Antibody Fv design against a recombinase family protein from Eubacteriales

Target sequence: MEGQKREWIYCAIDAPEDSGNTLKDQRQQLMDYAEQMGFEIAGSASDTGRQPFWERSGFCEFIESAKNGRTDILLLASLHCIGHTAMQLAQFQAMAGSLGIEVYSPMTGAMQFCQ

Starting Fv, with heavy (HC) and light (LC) chains each numbered sequentially: VH: EVQLQQSGPELVKPGASVKMSCKASGYFFLVLDMHWVKQKPGQGLEWIGYIDPLKDTTKYNEKFKGKATLTSDKSSSTAYMELSSLTSEDSAVYYCARLNESGYWGQGTLVTVSA VL: DIVMTQSPATLSVTPGDRVSLSCRASQSISNRLHWYRQKSHESPRLLIKYATTLQSGIPSRFSGSGSGSDFTLSINSVEPEDVGVYYCQNSYSLPFTFGSGTKLEIK

Backbone model:
Amino acid sequence: MEGQKREWIYCAIDAPEDSGNTLKDQRQQLMDYAEQMGFEIAGSASDTGRQPFWERSGFCEFIESAKNGRTDILLLASLHCIGHTAMQLAQFQAMAGSLGIEVYSPMTGAMQFCQ
Amino acid sequence: EVQLQQSGPELVKPGASVKMSCKASGYFFLVLDMHWVKQKPGQGLEWIGYIDPLKDTTKYNEKFKGKATLTSDKSSSTAYMELSSLTSEDSAVYYCARLNESGYWGQGTLVTVSA
Amino acid sequence: DIVMTQSPATLSVTPGDRVSLSCRASQSISNRLHWYRQKSHESPRLLIKYATTLQSGIPSRFSGSGSGSDFTLSINSVEPEDVGVYYCQNSYSLPFTFGSGTKLEIK
Repeated sequence: MEGQKREWIYCAIDAPEDSGNTLKDQRQQLMDYAEQMGFEIAGSASDTGRQPFWERSGFCEFIESAKNGRTDILLLASLHCIGHTAMQLAQFQAMAGSLGIEVYSPMTGAMQFCQ
Repeated sequence: EVQLQQSGPELVKPGASVKMSCKASGYFFLVLDMHWVKQKPGQGLEWIGYIDPLKDTTKYNEKFKGKATLTSDKSSSTAYMELSSLTSEDSAVYYCARLNESGYWGQGTLVTVSA
Repeated sequence: DIVMTQSPATLSVTPGDRVSLSCRASQSISNRLHWYRQKSHESPRLLIKYATTLQSGIPSRFSGSGSGSDFTLSINSVEPEDVGVYYCQNSYSLPFTFGSGTKLEIK
């Protein structure tokens, strides 16, 4: 088994405010999954709103960690945290490939972007 | 495939300025820093600085502050470096490079400063 | 600035030899050390990242070891195509710095 994977926990909703505690629920779910998988936590961040993911302040913290070789995995609840259109998800796939990171969710495990 | 295509060689006079380009393809340009490196003929490598094209921010090696200016154009995925007040000490090959984990380098731009 | 010291400056070898190139940082840089080879008239090429990780497409005869301040690049059976200058590079802190290089020659 290779060395312990370092992961970044990312929580997001596309609403301007988190009136339903959705971010707290995502964070708890993701923390539990990371513990179950034995991942080392490299960091965490959350965002609200509909801006492109690369403009979100929380996601930019993840980008900084990943581009400096401090993160192996992005952990999120679902791709809805990133975007809802085929274009947004294609941009996310290109980002993941450019940064050399894997994307995980509790429902799917490692996500496959290369077909 | 990742490619960094740099502009062609420059023959310039002392005191002039030169601006060179580095066109990126094959990755998500905005999420990775673009670094610039100087190599005088027959000598080692010297880091000049980088530009973060997402934030449009720069960091410079102190030795090159006032000499080099880094910019980028998001729409064309192109990074630029301008060298000012050229002297014979500026005669070198200048590389653009992605130094964060990937190690892709442009082919270099030769600058020759001659009276 | 972190000073990267490489030794030897020149290494002359016979094909098939096992060689080791040394790189020492002036302070601990964890594993933030990368190795490049530059052949004559070419751009540097990444060989080893993060001290020990072999870059995709690089022959397995290349390996890296070390952490902290002392690092080694090893070639377990030198081939004629390995001629060039080898540089180590600090990515622990800005400014990024390179060693002065080790020139590998074939006798």

All structures here were computed, and every statement about binding rests on a prediction for the interface, with nothing measured.

1. HC Leu32Phe/Glu101Ala scored below the starting design, which remained the running best. Leu32, in CDR-H1, had rested against target Ser98, while Glu101, in CDR-H3, had hydrogen-bonded to the backbone of target Gly69. The candidate could not be placed on the target with confidence. A rigid ring may have been too bulky at 32, and alanine has no side chain for hydrogen bonding, but the two effects were not separable.

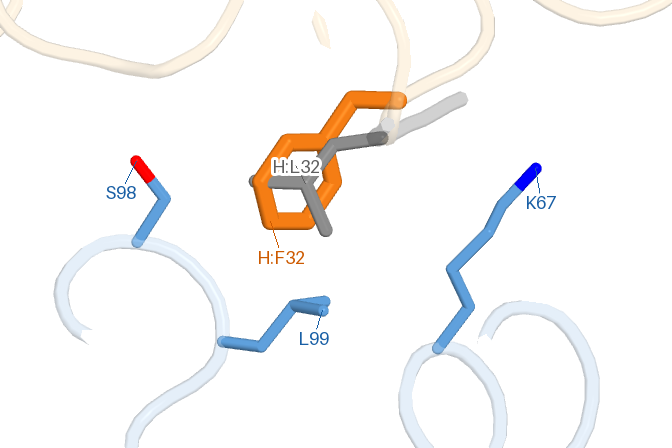
HC Leu32Phe near target Lys67, Ser98 and Leu99, with the old side chain gray, the new one orange and target residues blue. Each close-up shows one of several predicted models, with close polar atoms joined by dashes; the text follows the consensus of the predictions, so the two can differ.

2. With HC Leu30Phe/Leu54Ser, the Fv was less likely to bind, by the model. Both leucines had faced target Trp54: Leu30 grazed it from CDR-H1, and Leu54 packed against it from CDR-H2. No reliable binding mode emerged. Small, polar serine would cover an indole ring poorly, though the phenylalanine could equally have been responsible.

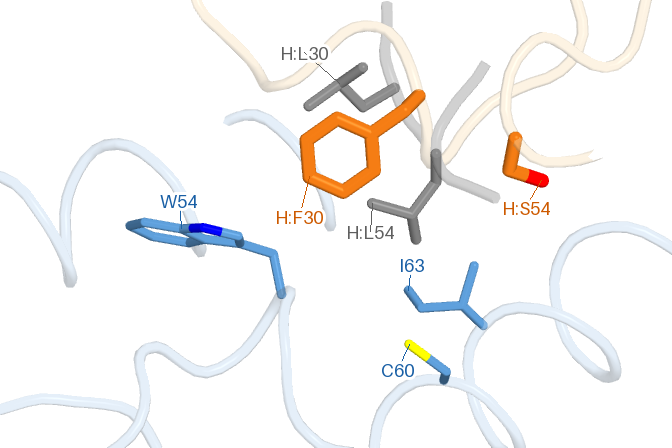
HC Leu30Phe/Leu54Ser with target Trp54, Cys60 and Ile63.

3. HC Lys55His/Asn100Glu also scored below the starting design. Lys55, in CDR-H2, had formed a salt bridge with target Glu64, whereas Asn100, in CDR-H3, had no consistent partner. The candidate's placement was uncertain. Histidine is shorter than lysine and mostly neutral, so losing the ion pair was a plausible cost, although the added charge at 100 may have mattered too.

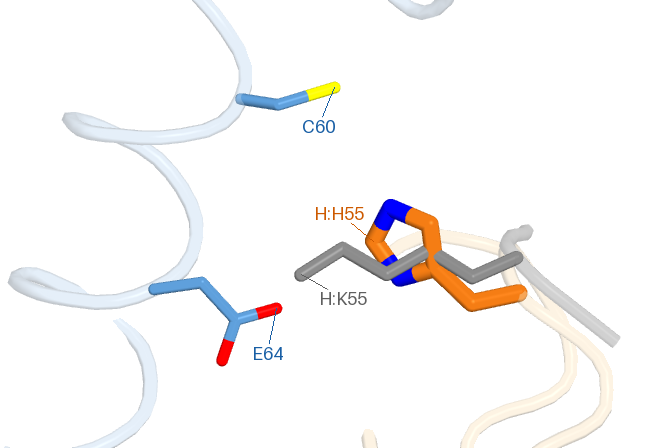
HC Lys55His beside target Cys60 and Glu64.

4. The single swap HC Asn100Gln scored above the starting design and became the running best. Where asparagine had made no lasting contact, glutamine hydrogen-bonded to target Asn68. The two share an amide group, so one extra methylene probably supplied the reach from CDR-H3 to the end of that target helix, without adding charge.

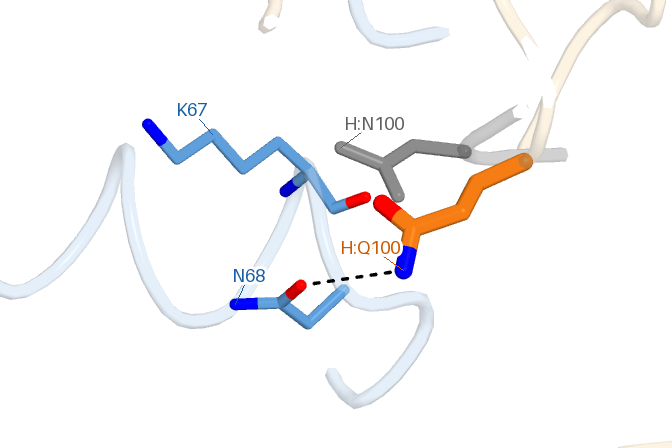
HC Asn100Gln with target Lys67 and Asn68.

5. HC Tyr27Glu/Glu101Pro was more likely to bind than the running best, by the model, and both swaps were carried forward. In CDR-H1, Tyr27 had packed on target Ser98, which Glu27 only brushed. Glu101 had by now been merely skimming target Ala66, Lys67, Gly69 and Leu99, and proline settled against Lys67. Its compact ring could suit the hydrocarbon stem of a lysine and may have stiffened CDR-H3, but this pair alone could not assign the credit.

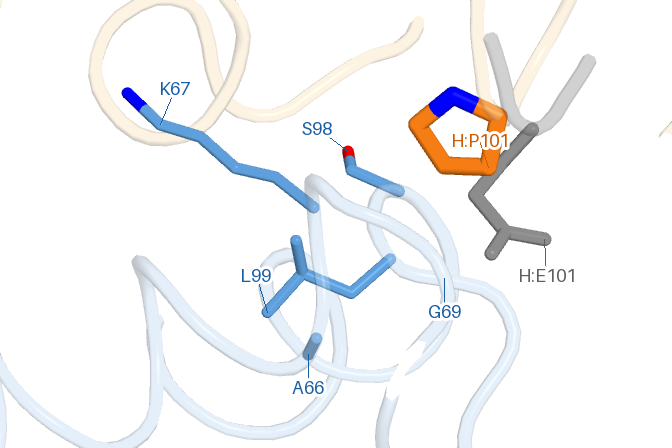
HC Glu101Pro among target Ala66, Lys67, Gly69, Ser98 and Leu99.

6. HC Pro101Glu scored far below the running best, so proline stayed. This reversal removed the ring that had lain against target Lys67, and the model no longer found a dependable arrangement. It showed that Pro101 mattered with Glu27 present, while leaving open whether Glu27 itself helped. Even with a lysine nearby, a flexible acid seemed to offer less than a compact nonpolar ring.

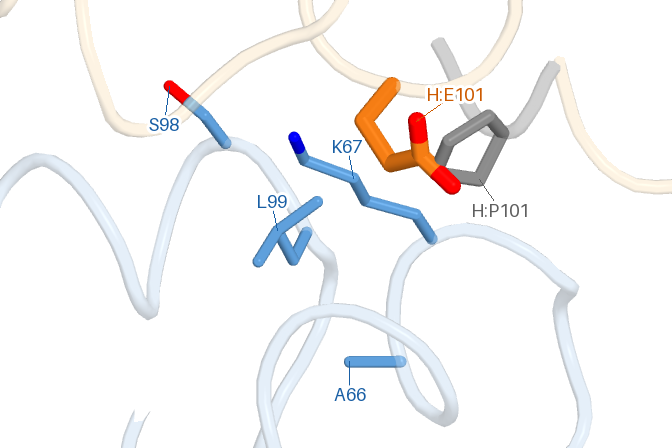
HC Pro101Glu with target Ala66, Lys67, Ser98 and Leu99.

7. By the model, HC Leu32Lys/Asp33Thr was much less likely to bind. Leu32 had lightly touched target Lys67, Ser98 and Leu99, and its CDR-H1 neighbor Asp33 had both packed on Lys67 and formed a salt bridge with it. The predicted complex became unreliable. Together the swaps removed a negative charge and added a positive one beside a target lysine, which may have been repulsive; neither was tested alone.

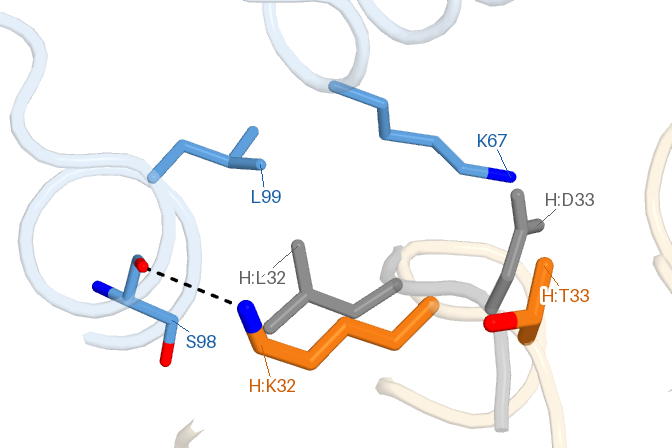
HC Leu32Lys/Asp33Thr near target Lys67, Ser98 and Leu99.

8. HC Val31Met/Pro101Leu fell far below the running best in score. Val31, in CDR-H1, had sat against a hydrophobic patch of target Ile63, Met95 and Leu99, and Pro101 against target Lys67. The candidate had no convincing docked position. Both replacements were nonpolar, so hydrophobicity alone was apparently not enough: methionine may have overfilled the patch, or CDR-H3 may have needed proline's constraint.

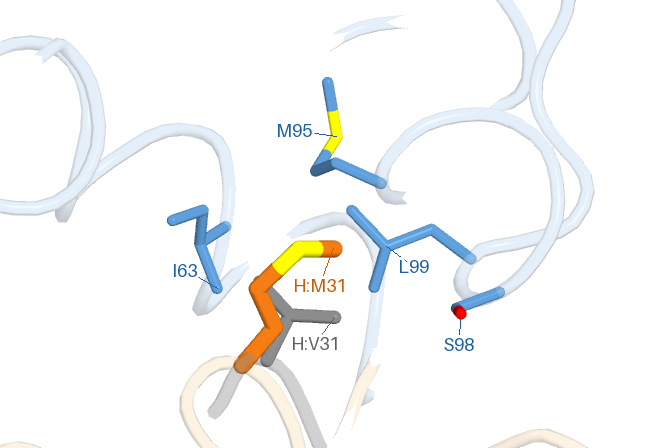
HC Val31Met, with the variant laid onto the earlier design's pose, beside target Ile63, Met95, Ser98 and Leu99.

9. HC Lys55Asn/LC Tyr50Leu left the Fv far less likely to bind, by the model. Lys55 had paired with target Glu64, and LC Tyr50, in CDR-L2, had lain against target Gly69. No trustworthy complex was predicted. Asparagine cannot form a salt bridge, and leucine lacks the flat face that lets tyrosine cover exposed glycine backbone. Either loss could have contributed.

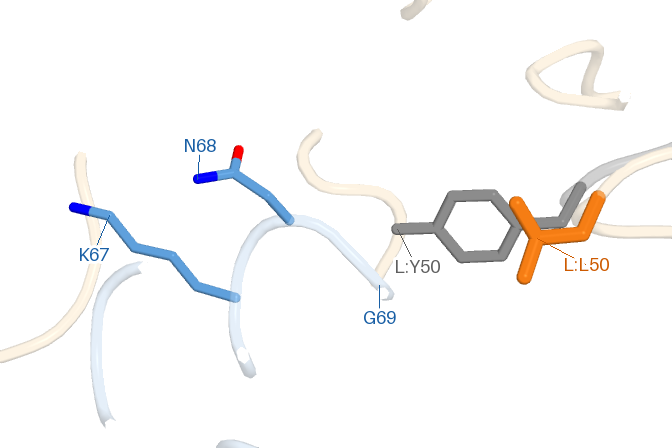
LC Tyr50Leu, with the variant laid onto the earlier design's pose, near target Lys67, Asn68 and Gly69.

10. On its own, HC Phe28Leu scored far below the running best. Phe28, in CDR-H1, had packed against target Trp54, Gln91, Ala94 and Met95, with a backbone hydrogen bond to target Ser98. With leucine, confidence in the binding mode was lost. Since leucine is also hydrophobic and keeps the same backbone groups, the size and flat shape of the phenyl ring were probably what this site required.

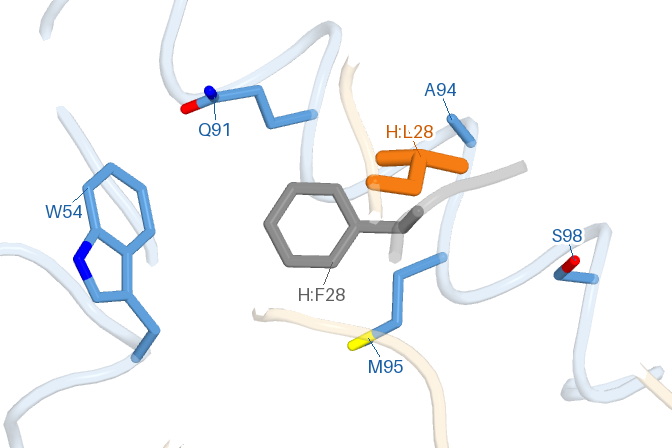
HC Phe28Leu with target Trp54, Gln91, Ala94, Met95 and Ser98.

11. HC Leu30Phe, this time alone, was less likely to bind than the running best, by the model. Leucine had just reached target Trp54, but phenylalanine kept no regular contact with the target. Putting an aromatic residue near the tryptophan therefore did not produce stacking, perhaps because the stiff ring could not turn toward it from this position.

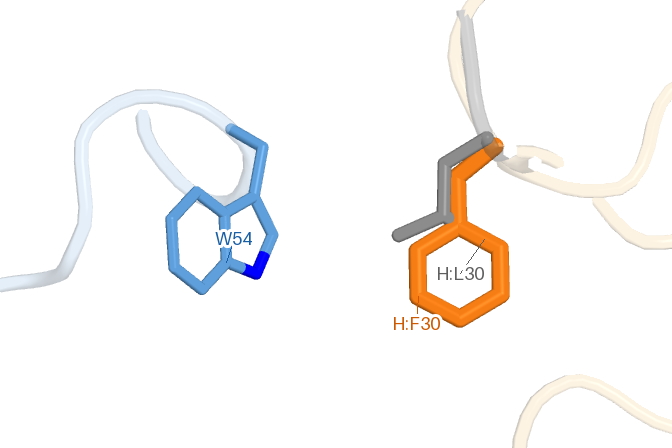
HC Leu30Phe and target Trp54.

12. The score for HC Phe28Trp/LC Arg32Gly was far below that of the running best. Phe28 had occupied the site lined by target Trp54, Gln91, Ala94 and Met95. LC Arg32, in CDR-L1, had hydrogen-bonded to the backbone of target Asn68, despite lying near the like-charged target Arg70. The candidate's position was unresolved. Tryptophan may have been too large for a site fitted by phenylalanine, while glycine gave up a hydrogen bond along with any repulsion; their shares were unknown.

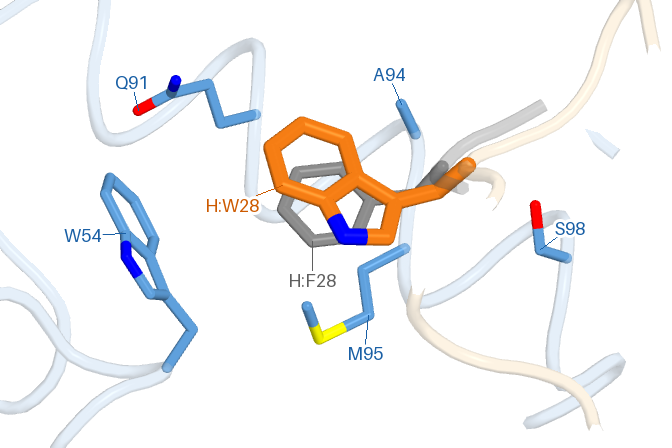
HC Phe28Trp with target Trp54, Gln91, Ala94, Met95 and Ser98.

13. HC Val31Ile/Pro101Ser was much less likely to bind, by the model. Valine had fitted against target Ile63, Met95 and Leu99, and proline against target Lys67, but the candidate did not dock reliably. Isoleucine adds just one carbon, whereas serine gives up both the ring and its rigidity. As in candidate 8, the loss of Pro101 could have explained the drop, so the tolerance of position 31 stayed uncertain.

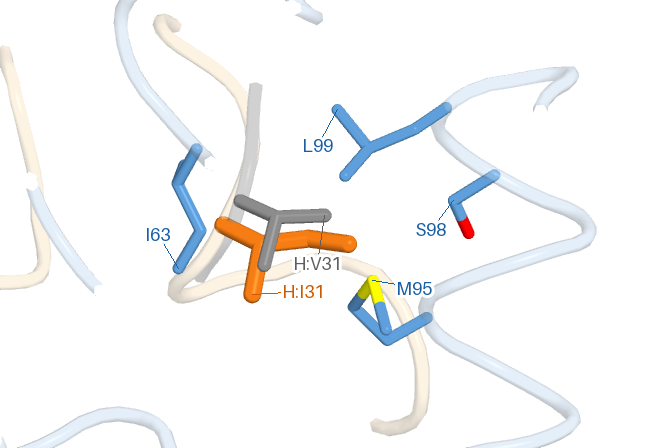
HC Val31Ile, with the variant laid onto the earlier design's pose, beside target Ile63, Met95, Ser98 and Leu99.

14. HC Leu32Gln scored far below the running best. Leu32 had only grazed target Lys67, Ser98 and Leu99, yet glutamine left the complex without a credible arrangement. Such light contacts did not explain so large a drop. Leucine's branched, nonpolar shape may have helped hold CDR-H1 in place for its neighbors.

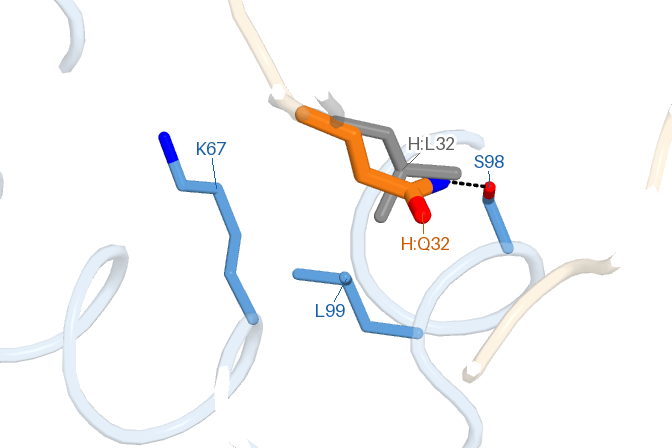
HC Leu32Gln near target Lys67, Ser98 and Leu99.

15. By the model, HC Leu30Met/Asp33Asn was more likely to bind, and it became the running best. Met30 packed on target Trp54, which leucine had scarcely reached; its long, flexible chain may have adapted to the indole where phenylalanine had not. Asn33 still lay against target Lys67, with a hydrogen bond replacing the salt bridge. Elsewhere, LC Tyr50 lost its packing on target Gly69. The charge at 33 was thus dispensable in this combination, though neither swap could be credited alone.

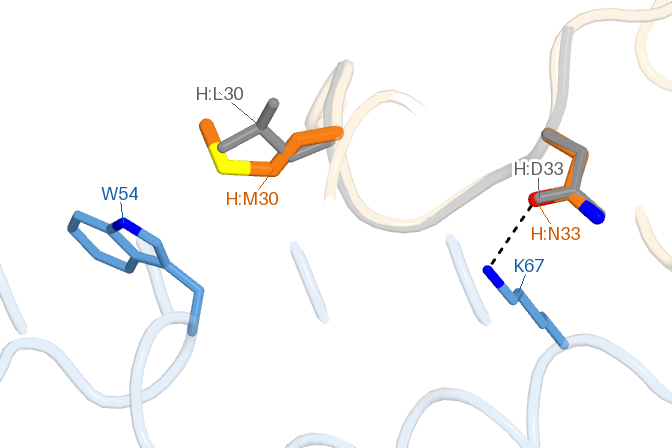
HC Leu30Met/Asp33Asn with target Trp54 and Lys67.

16. HC Ser102Asn scored above the running best and was kept. Serine, in CDR-H3, had no stable contact, and asparagine only brushed target Gly100. More changed around it: HC Leu32 now packed on target Ser98, HC Gln100 on target Asn68 and HC Pro101 on target Leu99, while HC Leu54 lost its packing on target Cys60. The benefit may have come from a small reseating of the loops more than from the new amide's own contact.

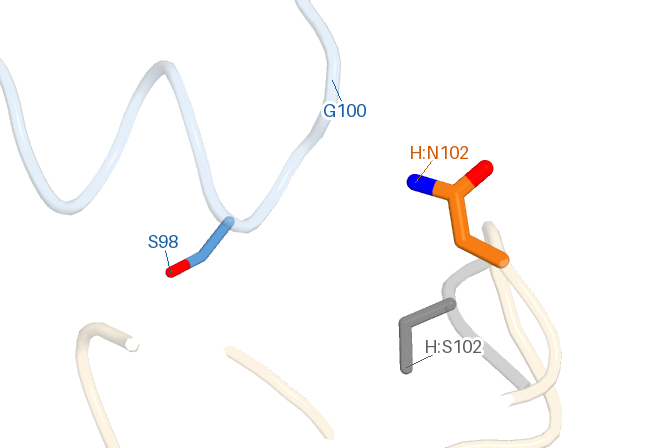
HC Ser102Asn near target Ser98 and Gly100.

17. HC Leu32Gly was far less likely to bind than the running best, by the model. Glycine removed the side chain that had rested on target Ser98, and no confident placement remained. It could also have loosened CDR-H1. With phenylalanine, lysine and glutamine likewise appearing only in lower-scoring candidates, this position seemed to need both leucine's size and its nonpolar character.

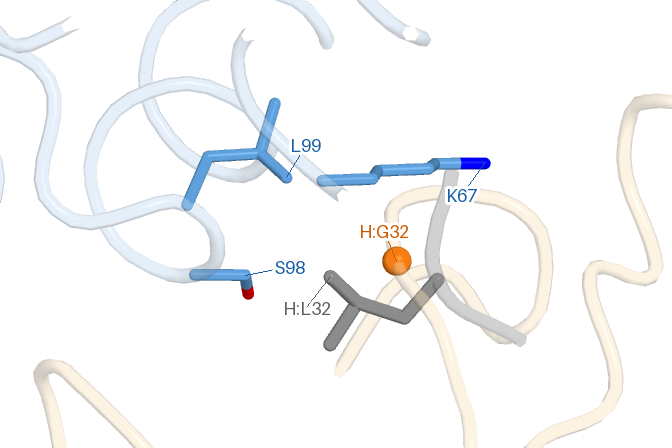
HC Leu32Gly near target Lys67, Ser98 and Leu99.

Candidate 16 was the best overall, carrying HC Tyr27Glu/Leu30Met/Asp33Asn/Asn100Gln/Glu101Pro/Ser102Asn with the LC unchanged. It scored far above the starting design, and its interface was predicted with confidence.

Final Fv sequence: VH: EVQLQQSGPELVKPGASVKMSCKASGEFFMVLNMHWVKQKPGQGLEWIGYIDPLKDTTKYNEKFKGKATLTSDKSSSTAYMELSSLTSEDSAVYYCARLQPNGYWGQGTLVTVSA VL: DIVMTQSPATLSVTPGDRVSLSCRASQSISNRLHWYRQKSHESPRLLIKYATTLQSGIPSRFSGSGSGSDFTLSINSVEPEDVGVYYCQNSYSLPFTFGSGTKLEIK

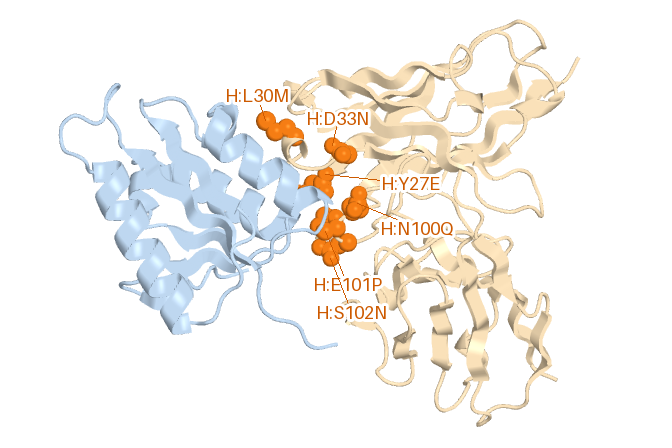
The whole final complex, with the target pale blue, the binder pale orange and side chains that differ from the start as orange spheres.

For this target, the predictions favored closely fitted nonpolar side chains on the helical surface, supplied mainly by CDR-H1. They favored a phenyl ring at HC 28 against target Trp54, Gln91, Ala94 and Met95, and leucine at HC 32 against target Ser98. Around these, the best design placed flexible HC Met30 on target Trp54, small HC Val31 on target Ile63, Met95 and Leu99, and HC Leu54 on target Ile63, although none of those three choices was shown to help in isolation. In CDR-H3, the model preferred compact proline at 101, finally against target Leu99, with neutral amides on either side: Gln100 to reach target Asn68, and Asn102 near target Gly100.

The favored design also gave the polar edge complementary partners. Target Lys67 took a hydrogen bond from HC Asn33 and a salt bridge from HC Asp52, target Glu64 paired with HC Lys55, and LC Arg32 hydrogen-bonded to the backbone of target Asn68 and Gly69. Like charges remained close, with HC Asp52 near target Glu64 and LC Arg32 near target Arg6 and Arg70, and no candidate showed that relieving them would help.

The predictions argued most directly against leucine at HC 28, phenylalanine at HC 30, glutamine or glycine at HC 32, and a return to glutamate at HC 101. They also disfavored every candidate that replaced HC Val31, HC Leu54, HC Lys55, LC Arg32 or LC Tyr50, though each of those carried a second swap that could have caused the drop.